Trial notebook: an antibody Fv against a RusA-family endodeoxyribonuclease

One aspartate gives this site its character: it sits in a helix at the edge of the binding surface, and a whole loop of the antibody's heavy chain gathers around it. It belongs to the RusA family crossover junction endodeoxyribonuclease of Clostridioides mangenotii, and the stretch used here may be only one domain of that protein. Enzymes of this family cut the four-way DNA junctions that form during recombination. Nobody has made or tested any of the binders described here; the structures and the binding effects alike are computed predictions.

Target sequence: MYGKRHYFEGLIKVSIDIYSKKPKKPSYLRPTKKDKDNMVKAVLDGLNGKAFKDDRYICELHASKYYSDEARVEVIIEDL

Starting binder, heavy variable domain then light: VH: DVQLQESGPSLVKPSQTLSLTCSVTGDSITLQNWSWIRKFPGNRLEYMGYVAILGSTVYNPSLKSRISITRDTSKNQYYLDLNSVTTEDTATYYCANGPYYYWGQGTLVTVSA VL: DIVLTQSPATLSVTPGNSVSLSCRASQSVRKLLHWYQQKSHESPRLLIKYASTRLSGIPSRFRGRGRGTRFRLSINSVETEDFGMYFCQQISPGYSTFGGGTKLEIK

A model of the two together, with the target as the first chain:
Amino acid sequence: MYGKRHYFEGLIKVSIDIYSKKPKKPSYLRPTKKDKDNMVKAVLDGLNGKAFKDDRYICELHASKYYSDEARVEVIIEDL
Amino acid sequence: DVQLQESGPSLVKPSQTLSLTCSVTGDSITLQNWSWIRKFPGNRLEYMGYVAILGSTVYNPSLKSRISITRDTSKNQYYLDLNSVTTEDTATYYCANGPYYYWGQGTLVTVSA
Amino acid sequence: DIVLTQSPATLSVTPGNSVSLSCRASQSVRKLLHWYQQKSHESPRLLIKYASTRLSGIPSRFRGRGRGTRFRLSINSVETEDFGMYFCQQISPGYSTFGGGTKLEIK
């Protein structure tokens, strides 16, 4: 979780990019939108009340998942 | 393609609860805000409220004692309940996603004895 | 409450001419203002977000400008499909409000 230390007072846009290692072989059980959704919710839960008052202040959410050699999550929060 | 569709009764009696469903296809409802808006006769739009990504709700103060917006992620639906309706609640009701890119077709609800 | 006042209430125009629609807010909304088109028996269609950002697929003849309390939507060379209602909407933490609308009609 890589949010800024600043507390955002107004409406915000949140961008969350999730980087995971490529699966060895695709299967019916491989990660989907549901897995991305769960990871995004966990990130937002961690920021809630710390980076912003609550989720009613999130006007736009952009969430993407990418493959990378290094698993990580990148978060950008912008005032609107 | 994301599509929203409102469903529910077209006629409700005064003092009853108006209950509407918004069914979403083509995407999951879990990562967006979901809003209800209504249009009165005479082309006046009124924002009713929304449910946010983590479940917080925001309601129009003029409705806050009567309105409830909820969701069921397993059915990919969200709901409007408006208690104690009067004829002044006669309107076309729309559901929309948080950024307002997608709207349902609207459903006319008439409140009449 | 943030009141949005749209003017004029009705605007009659011959296709090919240009028009400008006004939205005034009772207090500053910065750039948190959206513009919608609504044709008869259709849902609102978002044209411009955040005062000036045109959505994908919206013709370039639609342009939004303004910030604070004064906003305008311009339509250059109005086409027959442009006739209908136009609404502005302010976004705030809490709930939003809509303007009363401008009807764009054929002259």

Binder residues carry the prefix H: or L: and are counted sequentially along each chain, not by an antibody numbering scheme. Residues without a prefix belong to the target.

The aspartate is Asp55. In the starting model, the backbones of H:Ile53, H:Leu54 and H:Gly55 hydrogen-bond to it, as does the side chain of H:Ser56, all from the second heavy-chain loop (CDR-H2). Beside it lies a helix bearing Lys33, Asp37, Val40, Lys41 and Leu44, which faces CDR-H1 and the tip of CDR-H2. The light chain covers the other side: L:Lys49 forms a salt bridge with Glu60, L:Tyr50 hydrogen-bonds to Glu60 and rests on Leu80, and L:Pro93 sits against Leu11 and Tyr57. The site therefore mixes greasy patches with charges of both signs. The starting binder is the first incumbent, and each trial is compared with the incumbent of its moment.

1. Binding is evaluated in the model for L:Tyr50→Arg, in CDR-L2, which hurts predicted binding badly. The incumbent stays. The tyrosine hydrogen-bonds to Glu60 and lies against both Glu60 and Leu80. With arginine, the model no longer places the binder with confidence, so no new contacts can be read. An arginine could in principle pair with Glu60, but it gives up an aromatic ring that serves both a polar and a greasy neighbor, which may be part of the cost.

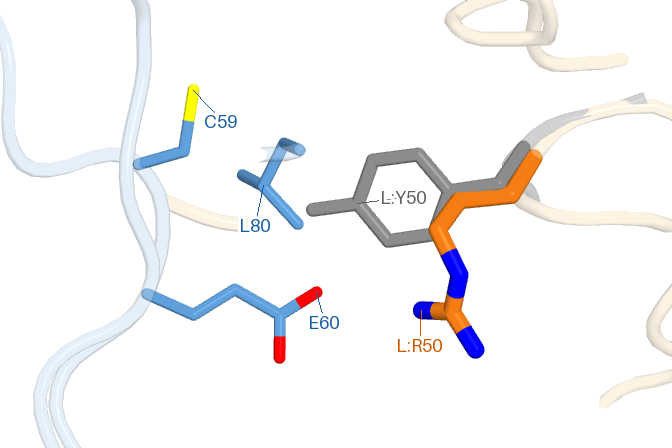
L:Tyr50→Arg laid onto the earlier design's pose, with the old side chain in gray, the new one in orange and target residues Cys59, Glu60 and Leu80 in blue. Only one of the repeated predictions is pictured each time, with dashes for its possible hydrogen bonds; some don't hold up in repeat predictions, and the text doesn't count them.

2. For the L:Ile91→Leu variant, in CDR-L3, the predicted strength of binding persists. The incumbent stays. The isoleucine makes only slight contact with Leu11 and Cys59; the leucine keeps a slight touch on Leu11 alone. The two side chains are greasy and equal in size, so a level result is unsurprising at a position that contributes so little here.

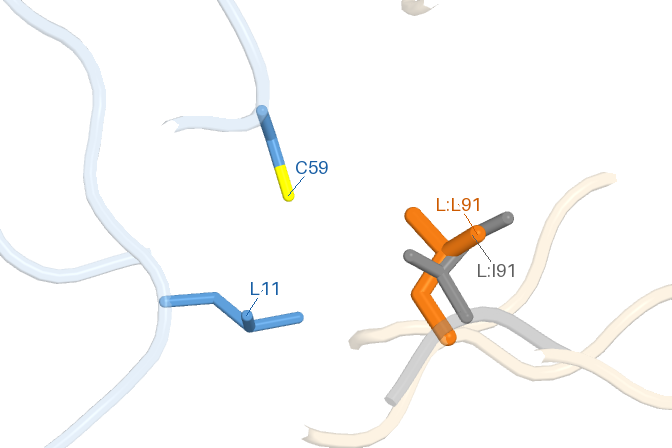
L:Ile91→Leu, with target residues Leu11 and Cys59.

3. Regarding the target, the H:Thr30→Gly variant, in CDR-H1, is a better predicted binder than the incumbent. It becomes the new incumbent. The threonine hydrogen-bonds to Asp37 and rests on Lys41; the glycine, having no side chain, only grazes Asp37. Nearby, H:Leu54 now reaches Lys41, while H:Leu31 loses its contact with Leu61. On balance, contacts are given up, so they don't explain the gain. They do show that the threonine's hydrogen bond is not essential to the prediction.

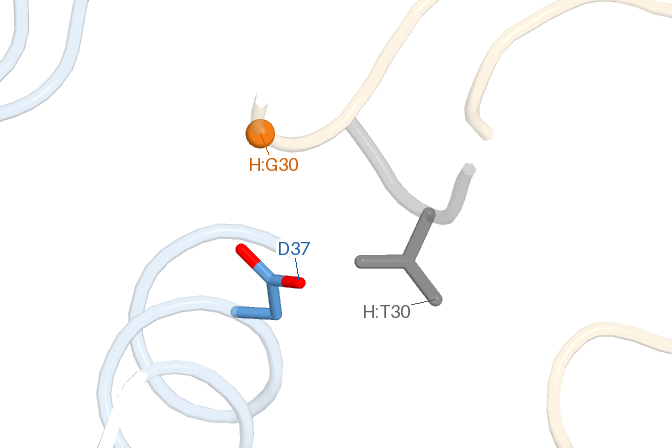
H:Thr30→Gly, with the old binder laid onto the new pose and target residue Asp37 shown.

4. Affinity annotation, as computed, for H:Leu54→Lys/L:Ser92→Val: a large decline from the incumbent, which stays. H:Leu54, in CDR-H2, packs against Lys41, Leu44, Asn48 and Asp55, and its backbone hydrogen-bonds to Asp55. L:Ser92, in CDR-L3, makes only a light touch on Leu11. The variant has no reliably modelled pose, so neither new side chain can be assigned contacts. A plausible reason is that lysine brings a positive charge toward Lys41 and swaps a greasy partner of Leu44 for a charged one. The valine changed at the same time, however, and its share is unknown.

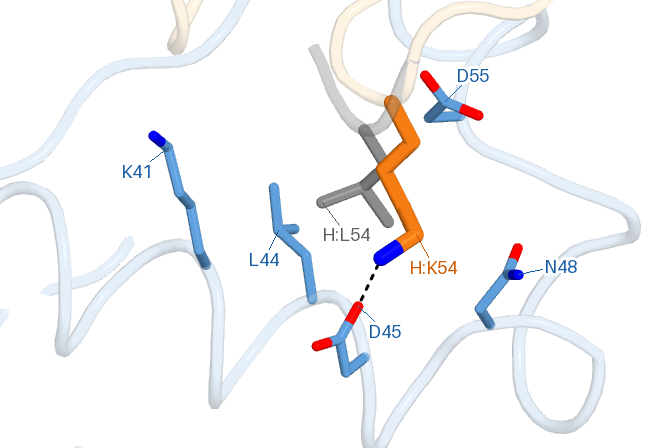
H:Leu54→Lys, with target residues Lys41, Leu44, Asp45, Asn48 and Asp55.

5. Predicted binding of this binder to the target, given H:Thr57→Leu, rises. The variant becomes the new incumbent. This residue sits near the end of CDR-H2, where the threonine only brushes Arg56 and the leucine holds no lasting contact with the target. The one gain is elsewhere: L:Pro93 now packs against Arg56. Since the new side chain does not itself touch the target, the contacts give no direct reason for the improvement.

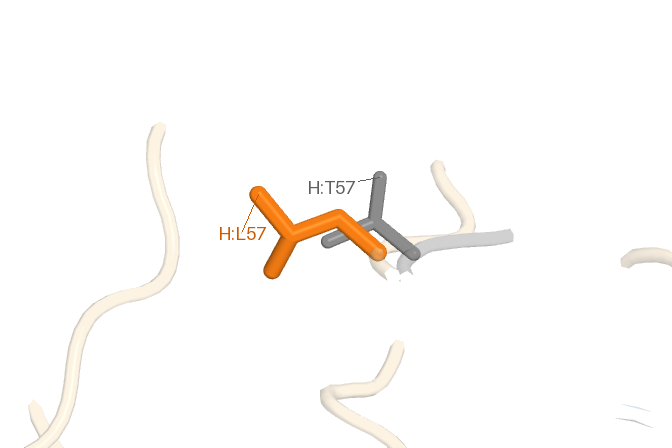
H:Thr57→Leu, with no target residue close enough to be drawn.

6. Binding is evaluated in the model for H:Leu31→Arg, in CDR-H1, which hurts predicted binding severely. The incumbent stays. The leucine packs against Asp37, Val40 and Lys41 on the target's helix. The arginine variant yields no trustworthy placement. Asp37 might have welcomed a positive charge, but Lys33, Lys36 and Lys41 are also close by, so repulsion, together with the loss of a greasy partner for Val40, is a likely reason.

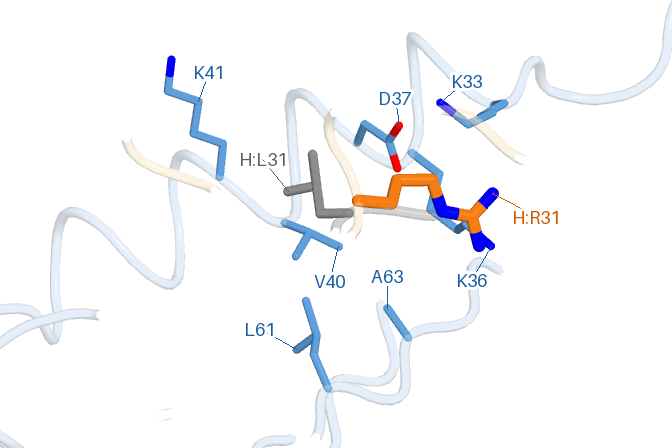
H:Leu31→Arg laid onto the earlier design's pose, with target residues Lys33, Lys36, Asp37, Val40, Lys41, Leu61 and Ala63.

7. For the L:Ser92→Met variant, in CDR-L3, the predicted strength of binding shrinks. The incumbent stays. Serine and methionine alike make only a faint contact with Leu11, so the new side chain earns nothing visible. Its neighbors lose ground: L:Ile91 no longer packs against Leu11, nor L:Pro93 against Arg56. The longer side chain may be crowding this loop.

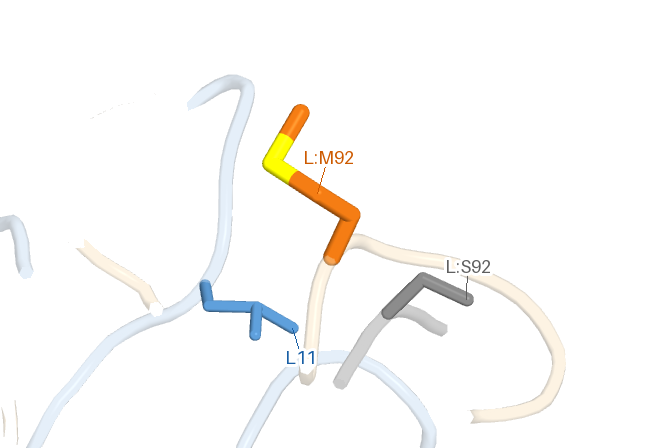
L:Ser92→Met, with target residue Leu11.

8. Regarding the target, the L:Leu32→Ile variant, in CDR-L1, is as good a predicted binder as the incumbent, which stays. Both side chains pack against Leu11 and Leu80. Elsewhere, the side chain of H:Gln32 gains a hydrogen bond to the backbone of Leu61, while L:Pro93 loses Arg56. Leucine and isoleucine match in size and greasiness, which fits the level result.

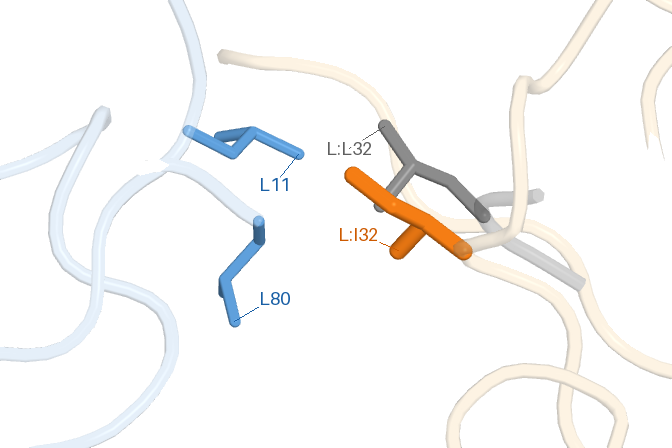
L:Leu32→Ile, with target residues Leu11 and Leu80.

9. Affinity annotation, as computed, for H:Gly98→Phe: no real departure from the incumbent, which stays. In CDR-H3, the glycine merely grazes Cys59, whereas the phenylalanine packs against it, joined by H:Pro99. The backbone of H:Ile53 also gains a hydrogen bond to Asp55. Against this, H:Ile53 loses its packing on Ile58, L:Leu32 loses Leu11 and L:Pro93 loses Arg56. The large ring brings new contact, but the losses elsewhere may offset it.

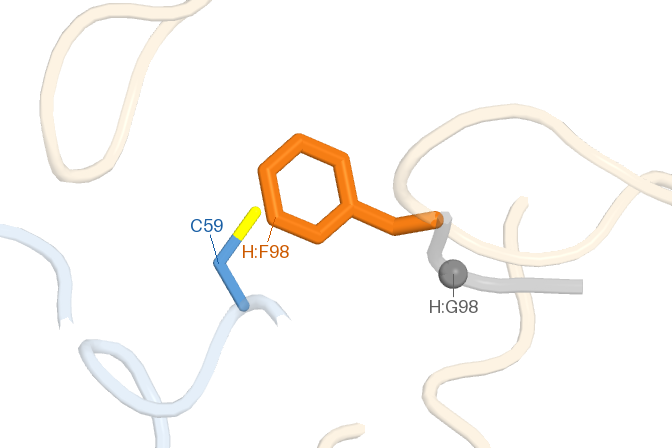
H:Gly98→Phe, with target residue Cys59.

10. Predicted binding of this binder to the target, given H:Ser28→Asp/L:Ser92→Trp, drops. The incumbent stays. H:Ser28, in CDR-H1, has no lasting contact; the aspartate that replaces it packs against Lys33 but also lies near Asp37, a like charge. At L:92, tryptophan touches Leu11 as lightly as serine does. H:Leu54 loses Asn48 and L:Pro93 loses Arg56. Repulsion from Asp37 may contribute, but the two replacements cannot be separated here.

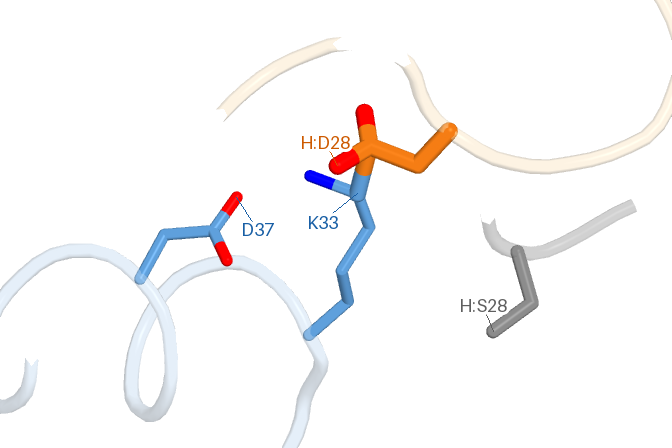
H:Ser28→Asp, with the old binder laid onto the new pose and target residues Lys33 and Asp37 shown.

11. Binding is evaluated in the model for H:Leu31→Phe/L:Ser92→Phe, which hurts predicted binding heavily. The incumbent stays. H:Phe31 keeps the leucine's contacts with Asp37, Val40 and Lys41 and adds Leu61, and the backbone of H:Ile53 gains a hydrogen bond to Asp55. On the light chain, L:Phe92 loses the serine's light touch on Leu11, and L:Pro93 comes away from both Arg56 and Tyr57. Added bulk may disturb the fit, but these contacts don't account for so large a fall, nor do they say which phenylalanine matters more.

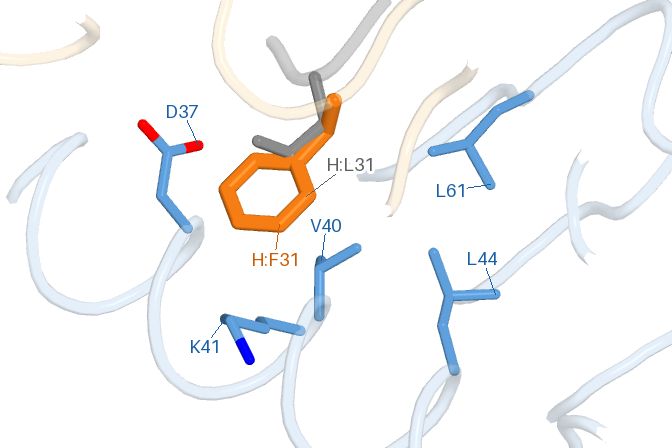
H:Leu31→Phe, with target residues Asp37, Val40, Lys41, Leu44 and Leu61.

12. For the H:Ser56→Thr/H:Tyr101→Glu variant, the predicted strength of binding grows. It becomes the new incumbent. In CDR-H2, H:Thr56 preserves everything the serine does: hydrogen bonds to Asp55 from both backbone and side chain, and packing against Arg56. In CDR-H3, H:Tyr101 hydrogen-bonds to Glu60, while the glutamate has no lasting contact. Threonine keeps the hydroxyl and adds a methyl group, which suits a position already in place. Still, the contacts don't explain the gain, and the two replacements share it.

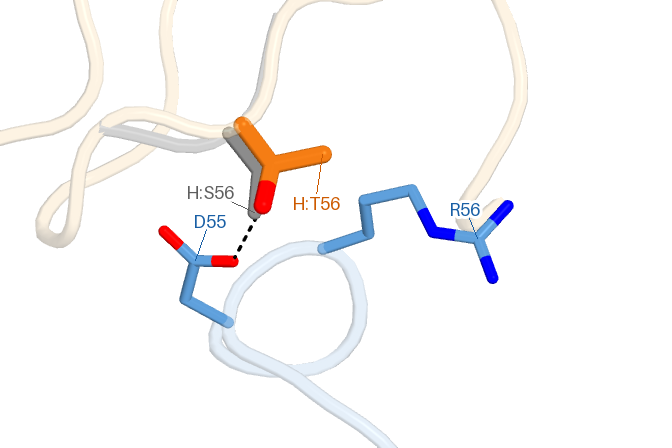
H:Ser56→Thr, with target residues Asp55 and Arg56.

13. Regarding the target, the L:Arg30→Lys variant, in CDR-L1, is about as good a predicted binder as the incumbent, which stays. The arginine side chain hydrogen-bonds to the backbone of Leu80; the lysine makes no lasting contact. The positive charge is retained, and the lost hydrogen bond appears to count for little.

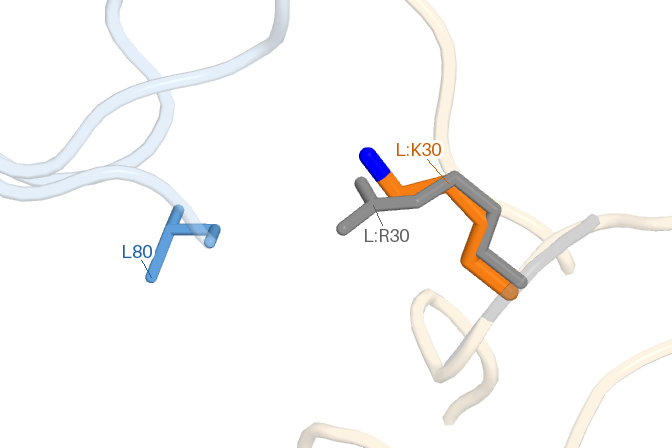
L:Arg30→Lys, with target residue Leu80.

14. Affinity annotation, as computed, for L:Gly94→Asp: no clear departure from the incumbent, which stays. The glycine, in CDR-L3, has no lasting contact, while the aspartate forms a salt bridge with Arg56. The charges are well matched, yet the prediction does not reward them. The cost of stripping water from both partners may cancel the benefit.

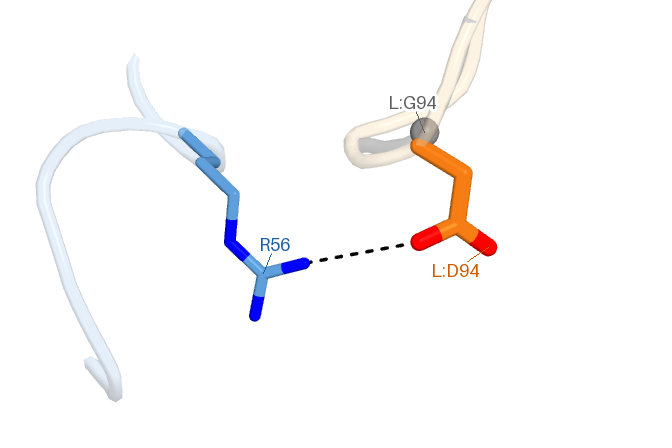
L:Gly94→Asp, with target residue Arg56.

15. Predicted binding of this binder to the target, given L:Thr53→Glu, stays level. The incumbent stays. Neither the threonine, in CDR-L2, nor the glutamate keeps a lasting contact with the target. With no partner nearby, the added negative charge has little to act on.

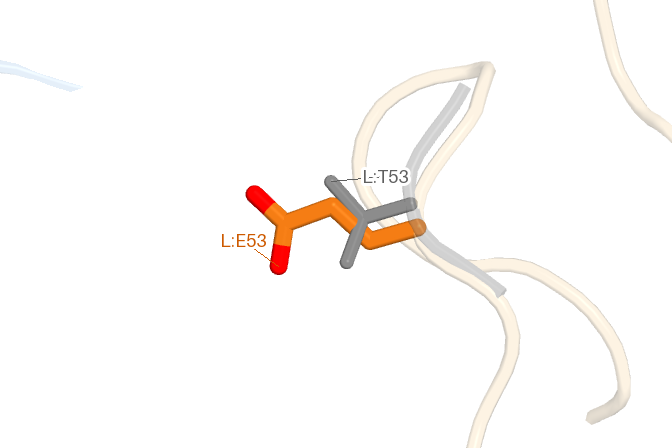
L:Thr53→Glu, with no target residue close enough to be drawn.

16. Binding is evaluated in the model for H:Asn33→Ser, in CDR-H1, which neither helps nor hurts predicted binding appreciably. The incumbent stays. The asparagine side chain hydrogen-bonds to the backbone of Ile58; the shorter serine has no steady contact. That hydrogen bond, like the one from L:Arg30, seems to be worth little in the prediction.

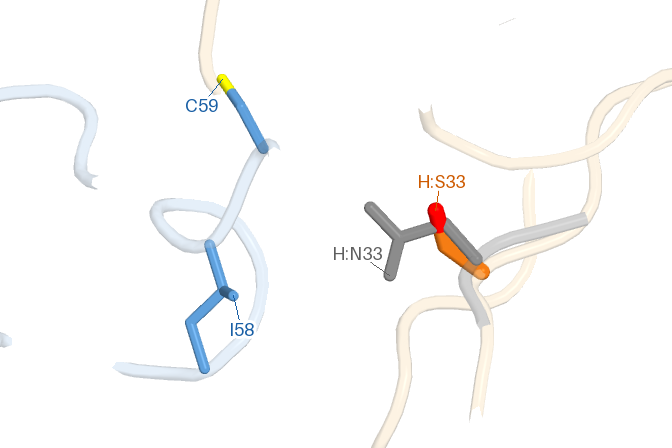
H:Asn33→Ser, with target residues Ile58 and Cys59.

17. For the L:Tyr50→Arg variant, now tried on the current incumbent, the predicted strength of binding shrinks. The incumbent stays. This time the pose can be read: the arginine forms a salt bridge with Glu60 and still packs against Leu80, but it also sits near Lys13, a like charge. Repulsion from that lysine and the loss of the aromatic ring may together outweigh the salt bridge.

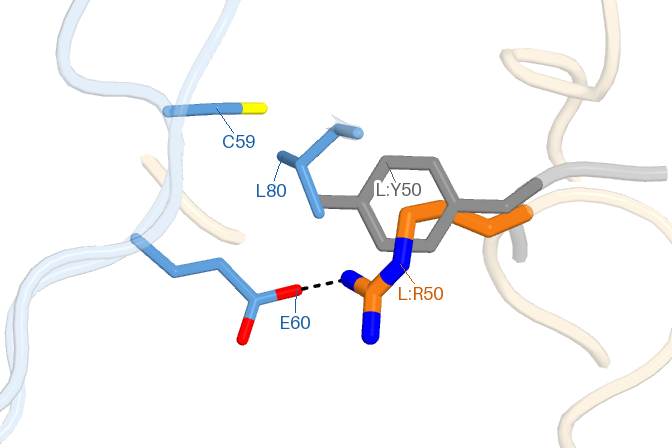
L:Tyr50→Arg, with target residues Cys59, Glu60 and Leu80.

The overall best is the incumbent from trial 12, which carries H:Thr30→Gly, H:Thr57→Leu, H:Ser56→Thr and H:Tyr101→Glu. It is predicted to bind far better than the starting binder, and its modelled interface is confident.

Final binder, heavy variable domain then light: VH: DVQLQESGPSLVKPSQTLSLTCSVTGDSIGLQNWSWIRKFPGNRLEYMGYVAILGTLVYNPSLKSRISITRDTSKNQYYLDLNSVTTEDTATYYCANGPYEYWGQGTLVTVSA VL: DIVLTQSPATLSVTPGNSVSLSCRASQSVRKLLHWYQQKSHESPRLLIKYASTRLSGIPSRFRGRGRGTRFRLSINSVETEDFGMYFCQQISPGYSTFGGGTKLEIK

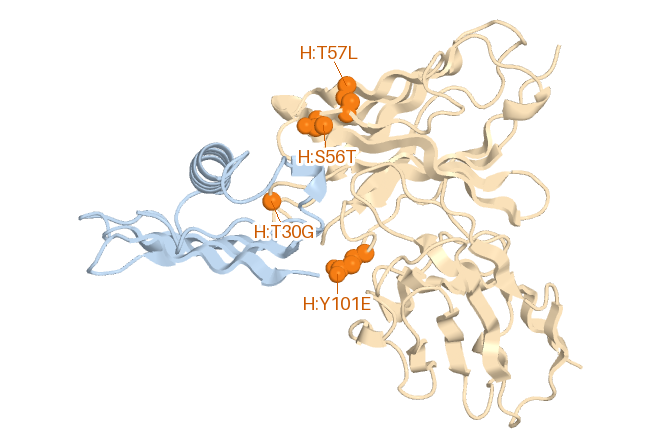
The whole final complex, with the target in pale blue, the binder in pale orange and the side chains that differ from the start as orange spheres.

What this target wants from a binder, as far as the predictions favor anything, begins at Asp55. CDR-H2 should wrap around it with backbone hydrogen bonds and a small hydroxyl side chain at H:56, where serine and threonine both serve. Threonine arrived together with H:Tyr101→Glu, so its own merit is unproven.

The helix from Lys33 to Asp45 favors greasy, medium-sized side chains. Leucine is the best choice seen at H:31: arginine alone fares far worse, and phenylalanine does too, though alongside a second replacement. Leucine also looks right at H:54, with the same caution about lysine. Extra positive charge facing these lysines is best avoided. Glycine is preferred to threonine at H:30, and leucine to threonine at H:57, although the contacts explain neither preference.

On the light-chain side, L:50 calls for tyrosine, which serves both Glu60 and Leu80; arginine loses on two different backgrounds. L:32 needs a greasy side chain against Leu11 and Leu80, and either leucine or isoleucine will do. L:92 is best left as serine: methionine alone weakens the prediction, and the valine, tryptophan and phenylalanine variants also fall, each in company with another replacement.

Several positions tolerate change without reward, among them H:33, H:98, L:30, L:53, L:91 and L:94. The broader lesson is that a new contact, even a salt bridge, is no promise of stronger predicted binding, and a lost hydrogen bond is not always a penalty.